The binder covers a largely nonpolar patch on an actinomycete sugar ABC transporter substrate-binding protein, where helices meet glycine-containing loops. Every structure and outcome described here is a computational prediction, and none comes from an experiment.

Target sequence: MRSRQSYRTEQVEQDKNVHPKQEPSFLPLTVGVAQSAATGSALLRERVGEVRRCAEAADSAAAGCWAALLGGCQSAERKDLPSRLRALVEATSGYVGAGCWAVSPHRRRVAEAQLRINDAVREGDGAEFAEAFVGYDQAIATAVVSVQSNVESPTP

Starting minibinder, 66 residues: SPPSPAEHARQVAGFRSNLREMRRRIRGRLATADEIREVTSAIDEFERTGDPRRAAYVMFRVFARR

Computed backbone of the complex, before any changes:
């Protein structure tokens, strides 16, 4: 099966150029831990790269959604954000390991935060949006870091 | 299609309205006078340039810092 699916499924690298000179504002912990993951395994490096890319795409959608909430207007990113957050969860599950993710307390926190994000968008509540995003970011980033702690020693 | 001048003005007013609501909700926890001044300046910049990115960024940082 040569499909190495490597990048066949998606190429949304456009979103990285929107932010001010600093790293992502909405998922800074997740992008940060994914970028700095130290792994010798090519497979794990590819999977954490996917986490980083999904996090950057979700961050870009969050930035557009946030600006729309502040301006009181509709935004295409508002409709795209839930699916981009789900894609990030899927990438996280693939990196952490589906079995480990299934029993992880972070999975529950992420699901709860996503519901709060969705409700905040529906109601136009920017303060709730920002608070829920911080919680989402912390939960994903913590799960990603846990893999690094467990894998770094044994992997050459 | 870029926003009309009227639509732009409404968006800027929305940012200002949201700043007032966020100040009311987060008053006494995190926003200092300097931070409010920075956000206000960034919204003024959005009004002049049409680019909301710095205003959105600064507001998110101030509000989410707690």
């Amino acid at each position: 099966m040569r499909s190495r699916q490597s990048y066949r499924t998606e190429q949304v690298e456009q979103d990285k150029n929107v932010h001010p000179k600093q790293e992502p504002s909405f998922l800074p912990l997740t992008v940060g831990v994914a970028q700095s993951a130290a792994t010798g395994s090519a497979l794990l490096r590819e999977r954490v790269g996917e986490v980083r890319r999904c996090a950057e795409a979700a961050d870009s959608a969050a930035a557009g959604c946030w600006a729309a909430l502040l301006g009181g207007c509709q935004s295409a990113e508002r409709k795209d954000l839930p699916s981009r957050l789900r894609a990030l969860v899927e990438a996280t599950s693939g990196y952490v390991g589906a079995g480990c993710w299934a029993v992880s307390p972070h999975r529950r926190r992420v699901a709860e935060a996503q519901l709060r994000i969705n409700d905040a968008v529906r109601e136009g509540d920017g303060a709730e949006f920002a608070e829920a995003f911080v919680g989402y970011d912390q939960a994903i980033a913590t799960a990603v870091v846990s893999v690094q702690s467990n894998v770094e020693s044994p992997t050459p | 299609s870029p926003p009309s001048p009227a639509e732009h003005a409404r968006q800027v007013a929305g940012f200002r309205s949201n700043l007032r609501e966020m100040r009311r909700r987060i008053r006494g926890r995190l926003a200092t006078a300097d931070e409010i001044r920075e956000v206000t300046s960034a919204i003024d910049e959005f009004e002049r340039t049409g680019d909301p990115r710095r205003a959105a960024y600064v507001m998110f940082r101030v509000f989410a810092r707690r």

At the outset, binder helix 1 sets Q11, F15 and N18 against the target stretch from L70 to C73. Binder helix 4 meets target residues including F26, W66, L70 and A130. Each candidate makes swaps in the incumbent, the best design so far, beginning with this one.

## Candidate 1

What do Q11Y, A56L and F60M do together?

Result: Predicted binding is greatly reduced. In the incumbent, Q11 touches target C73, the A56 backbone hydrogen-bonds to target W66, and F60 nestles among target S25, F26, W66 and A130. The candidate cannot be placed reliably, and no single swap can be blamed.

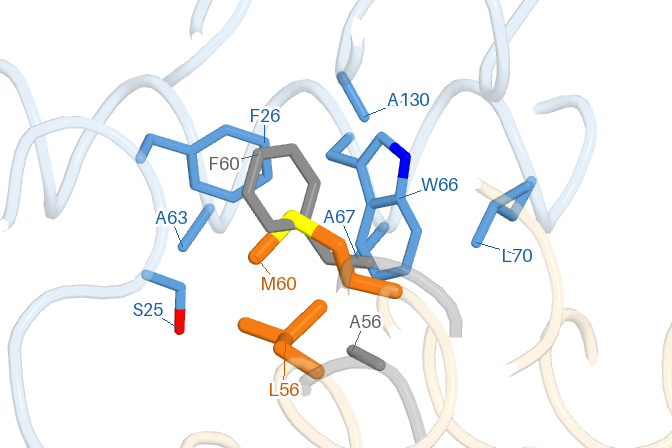
Binder swaps F60M and A56L near target F26, W66 and A130, with old side chains gray, new ones orange and target residues blue. These views use one predicted model apiece and draw its polar contacts as dashes; the discussion ignores those that don't recur across predictions.

## Candidate 2

How does F15S in helix 1 fare?

Result: It is predicted to weaken binding sharply. Binder F15 lies against target L70 and G71 and shares a backbone hydrogen bond with L70. Serine yields no dependable pose, probably because it cannot replace the ring's nonpolar surface.

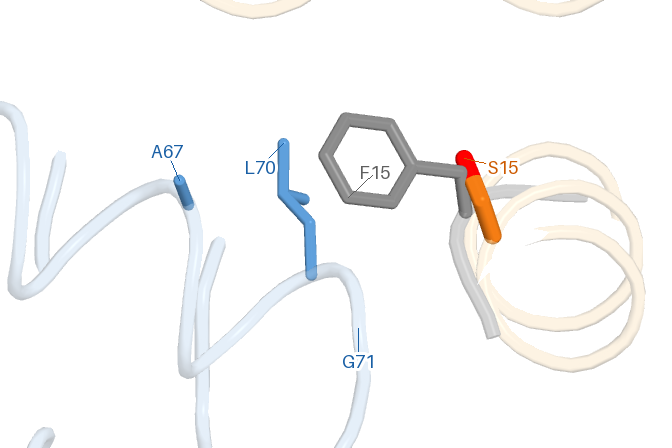
Binder swap F15S beside target A67, L70 and G71.

## Candidate 3

What follows from F15W, N18I and M59I?

Result: This is a far poorer predicted binder. All the replaced residues touch target L70, and isoleucine's side chain cannot supply the hydrogen bond from binder N18 to that leucine's backbone. The new arrangement is too uncertain to interpret.

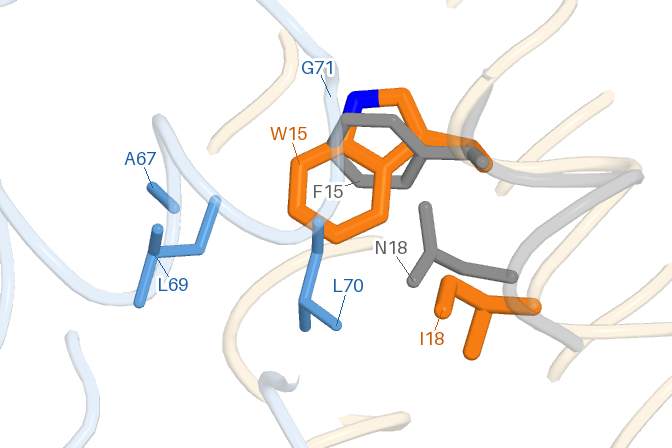
Binder swaps F15W and N18I near target L69, L70 and G71.

## Candidate 4

How do N18S, M22F and A31L compare with the incumbent?

Result: Predicted binding falls steeply, and no trustworthy pose emerges. Of the replaced binder residues, only N18 has steady contact, with target L70. Shortening it is a plausible cause, though the swaps are not separated.

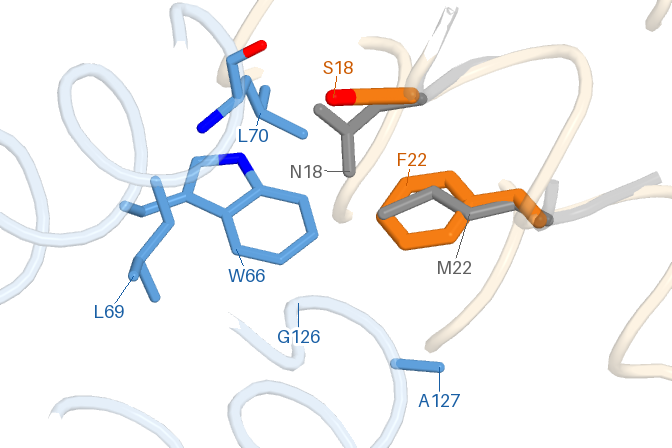
Binder swaps N18S and M22F near target W66, L70 and A127.

## Candidate 5

What does F15W do alone?

Result: Predicted binding is again much reduced. Phenylalanine's fit against target L70 and G71 gives way to an uncertain placement. Tryptophan is also aromatic, so size or shape seems to matter.

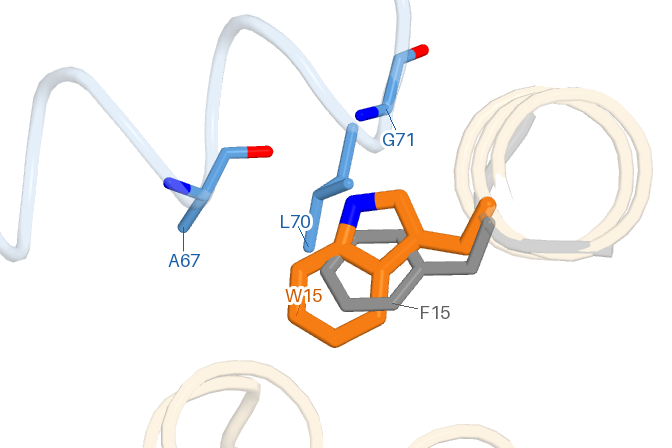
Binder swap F15W beside target A67, L70 and G71.

## Candidate 6

What happens with G14N, M22F and R24A in helix 1?

Result: Predicted binding is improved, and this becomes the incumbent. Where binder G14 only grazed the target, N14 hydrogen-bonds to the backbone of target G71. Binder F22 reaches target W66, L70, G126 and A127, while methionine had no steady contact. Position 24 stays off the interface.

Elsewhere, binder R10 gains a hydrogen bond to the target G72 backbone, and binder F63 leaves target A127 and A130. N14 and F22 may both contribute, although M22F also appears in candidate 4 and so guarantees nothing.

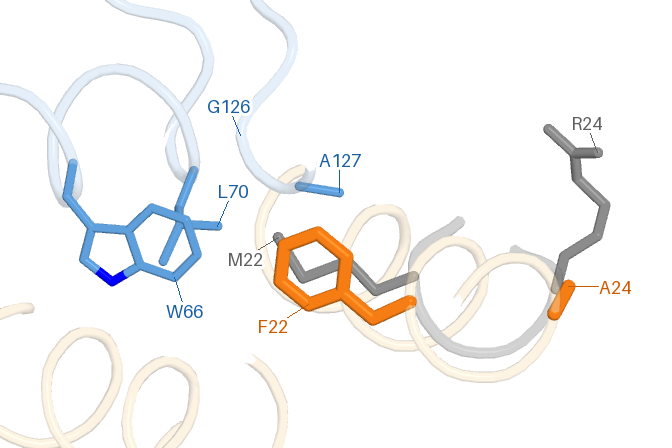
Binder swaps M22F and R24A with target W66, L70, G126 and A127.

## Candidate 7

What is the effect of E7F with Y57K?

Result: The pair is predicted to weaken binding greatly. Binder F7 sits closer against target C73, and K57, like the tyrosine, only brushes the target. The binder shifts, gaining a salt bridge from its R53 to target E77 but losing the hydrogen bonds from its R10 and F15. The new contacts apparently do not compensate.

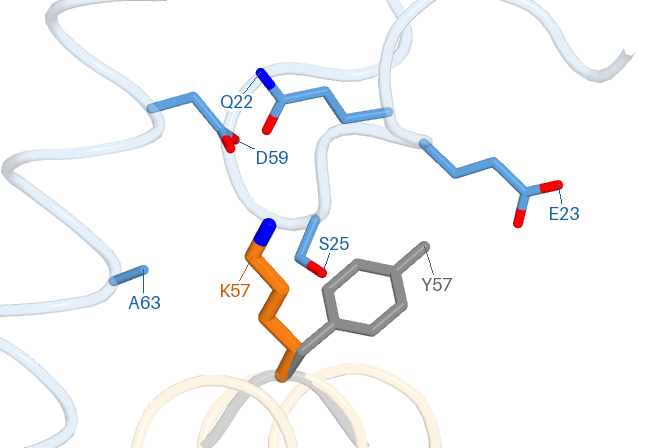
Binder swap Y57K near target E23, S25, D59 and A63.

## Candidate 8

How does F15V fare?

Result: It makes a much poorer predicted binder, with no reliable pose. Valine is nonpolar but short and branched, and probably cannot cover target L70 and G71 as phenylalanine does.

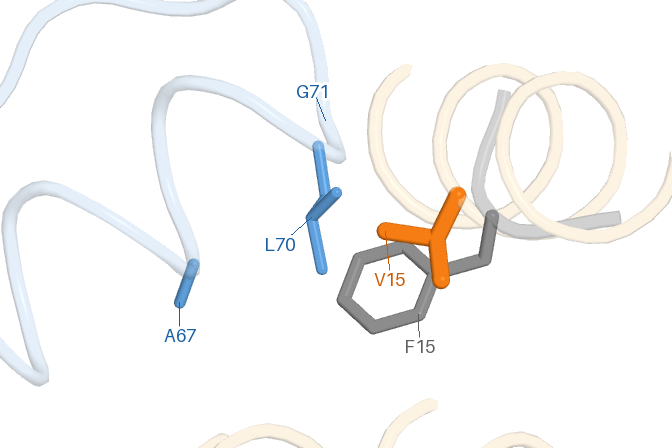
Binder swap F15V beside target A67, L70 and G71.

## Candidate 9

What comes of pairing R10Y with F15S?

Result: Predicted binding drops sharply, leaving the placement unresolved. The binder gives up the arginine that bonds to target G72 and the ring that covers target L70. F15S is damaging alone in candidate 2, so the part played by R10Y is unknown.

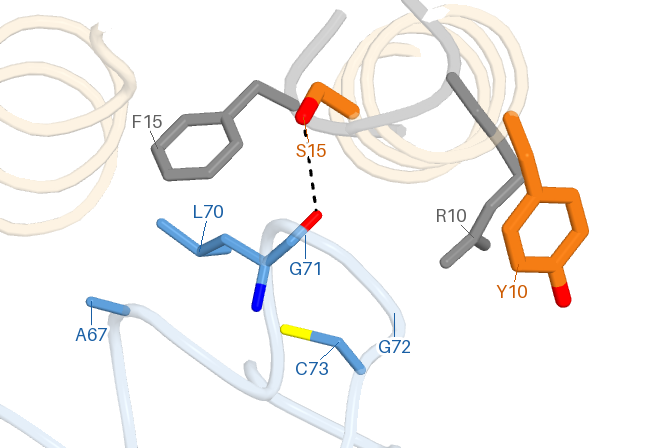
Binder swaps F15S and R10Y along target L70, G71, G72 and C73.

## Candidate 10

What does Q11L in helix 1 do?

Result: Predicted binding is greatly reduced. Binder Q11 rests on target G71 and C73, whereas the leucine variant has no credible pose. Glutamine's reach or polar tip may suit this backbone-rich edge.

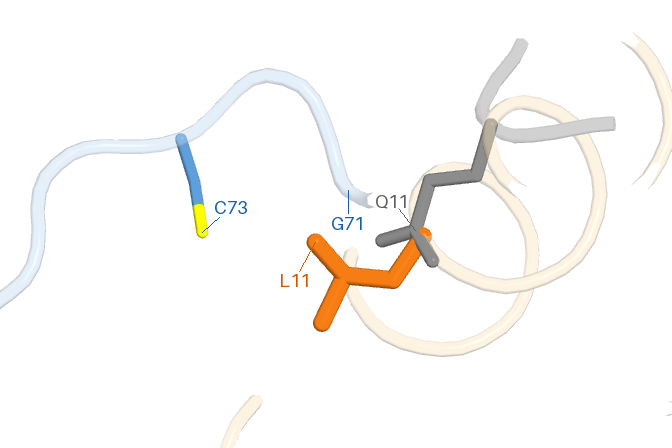
Binder swap Q11L beside target G71 and C73.

## Candidate 11

How do Q11M and F22I perform together?

Result: They are predicted to weaken binding markedly. Binder M11 still meets target G71 and C73, but I22 loses the ring's contacts with target W66, L70, G126 and A127. The binder moves, bringing its F63 onto target W66 and A127. Either the lost ring or the lost amide could be responsible.

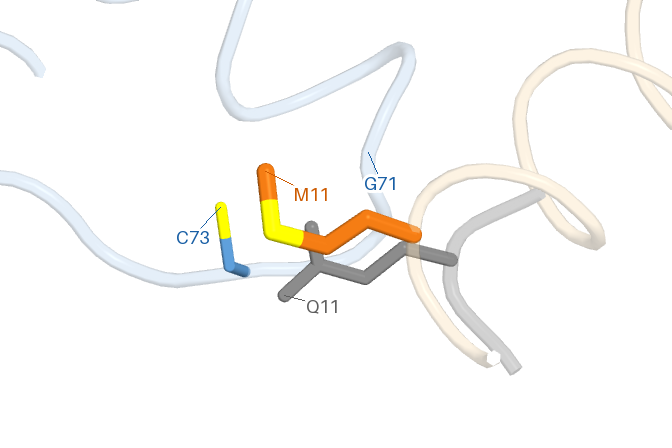
Binder swap Q11M beside target G71 and C73.

## Candidate 12

What happens with Q11S, N14G and F15M?

Result: The candidate is a far poorer predicted binder and cannot be positioned with confidence. All the original side chains touch target G71, so replacing them together probably strips helix 1 of much of its grip.

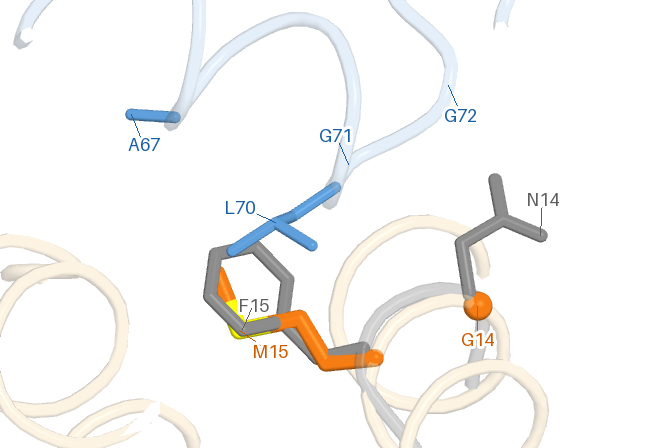
Binder swaps F15M and N14G near target L70, G71 and G72.

## Candidate 13

What is the effect of M59W in helix 4?

Result: Predicted binding is much reduced, with no dependable pose. Binder M59 lies against target L70, and a bulky, rigid tryptophan may not fit where flexible methionine does.

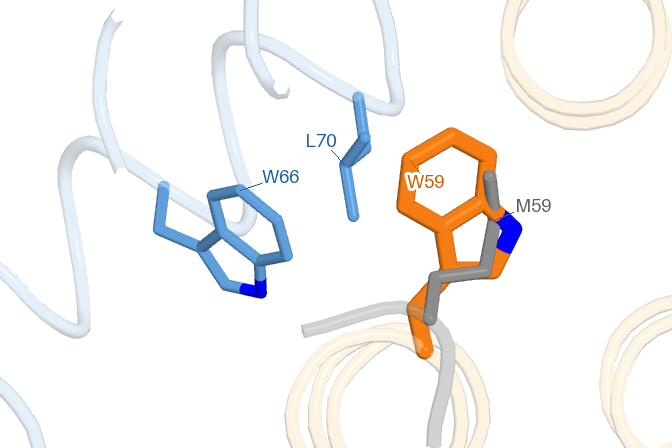
Binder swap M59W beside target W66 and L70.

## Candidate 14

How do A9E in helix 1 and I26P in helix 2 fare?

Result: They are predicted to strengthen binding, and both are carried forward. Neither position steadily touches the target, before or after. Binder R27 gains contact with target A127, and binder A64 with target W66. Meanwhile binder F22 leaves target G126, and binder R25 loses its salt bridge to target D125. Proline may reshape the nearby backbone, but neither swap is tested alone.

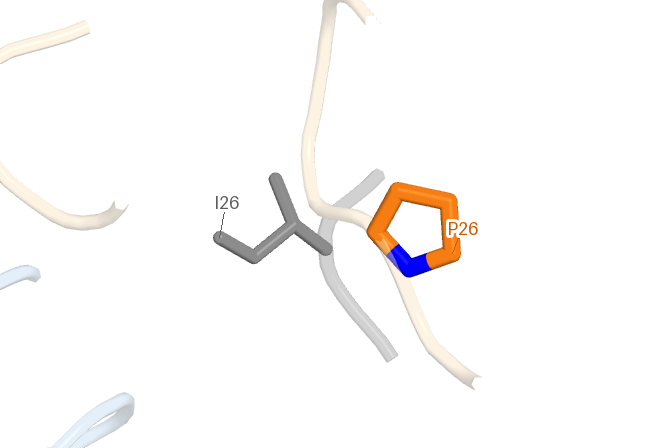
Binder swap I26P, with no target residue close enough to draw.

## Candidate 15

What does T40E in helix 3 do?

Result: It gives a better predicted binder and the new incumbent. Neither side chain has steady target contact, yet the pose shifts. Binder N18 trades its hydrogen bond to target L70 for bonds to the backbone of target G124 and G126. Binder R25 regains its salt bridge to target D125, while binder F22 leaves target W66 and L70. The contacts do not explain how E40 prompts this.

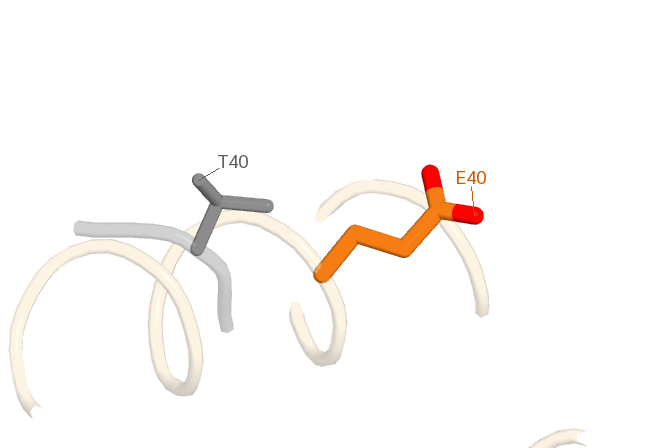
Binder swap T40E, with no target residue near enough to show.

## Candidate 16

What follows from N14R with A56W?

Result: Predicted binding is essentially unchanged, so the incumbent stays. Binder N14 by now hydrogen-bonds to the target L70 backbone, whereas R14 simply lies along target G71 and G72. Binder W56 keeps the backbone bond to target W66 and adds contact with target A67. Binder R25 gains a salt bridge to target E131, but binder Q11 leaves target C73 and binder F15 loses its backbone bond. Gains and losses may cancel.

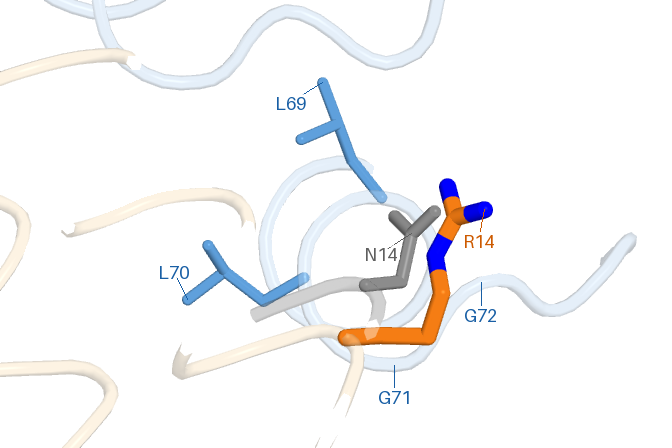
Binder swap N14R beside target L70, G71 and G72.

## Candidate 17

How does L19F in helix 1 compare?

Result: Predicted binding is reduced. Neither residue steadily contacts the target, but the pose shifts, perhaps because the ring alters the binder's internal packing. Binder N18 bonds to target L70 again instead of G124 and G126, and binder F22 returns to target W66 and L70, partly reversing candidate 15. Binder F63 also leaves target W66.

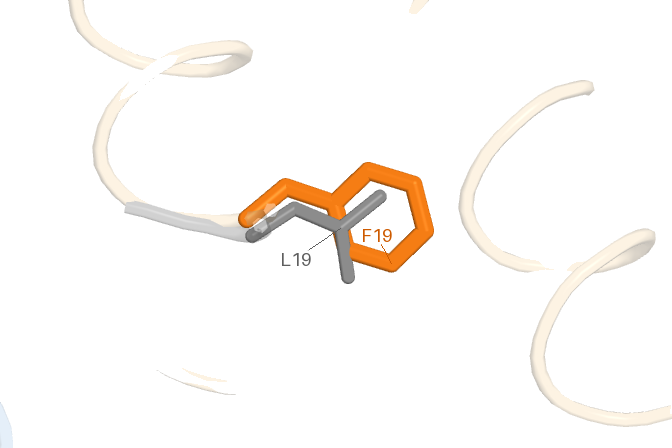
Binder swap L19F, with no target residue close enough to draw.

## What this target wants

The best design is candidate 15, a far better predicted binder than the start. It carries G14N, M22F, R24A, A9E, I26P and T40E.

Final sequence: SPPSPAEHERQVANFRSNLREFRARPRGRLATADEIREVESAIDEFERTGDPRRAAYVMFRVFARR

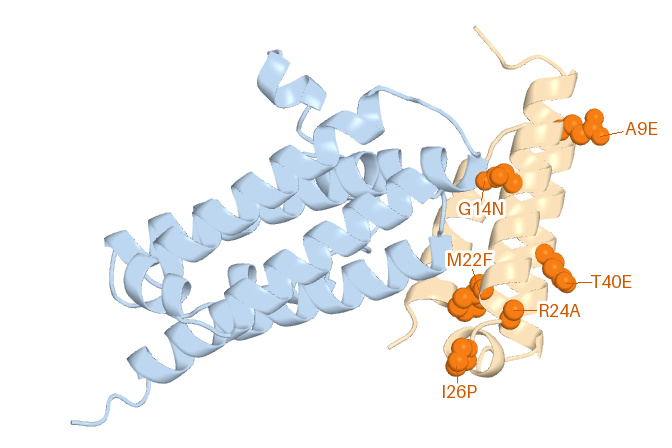
The whole final complex, with the target pale blue, the binder pale orange and side chains that differ from the start as orange spheres.

The predictions favor a nonpolar center with closely matched shapes. Binder F15 and flexible M59 cover target L70. Aromatic binder F60 meets target F26, W66, F129 and A130, while the binder's F22 and F63 rings rest on target A127.

Around that center, they favor polar side chains facing target backbone. Binder Q11 lies by target G71 and C73, binder N14 bonds to target L70, and binder N18 to target G124 and G126. Positively charged binder R25 pairs with target D125 and E128. Binder position 56 bonds to target W66 through its backbone, which may leave its side chain some freedom.

The predictions disfavor serine, valine or tryptophan at binder position 15, leucine at 11, tryptophan at 59 and phenylalanine at 19. Positions off the interface also deserve attention, since swaps there can move the pose and change predicted binding in either direction.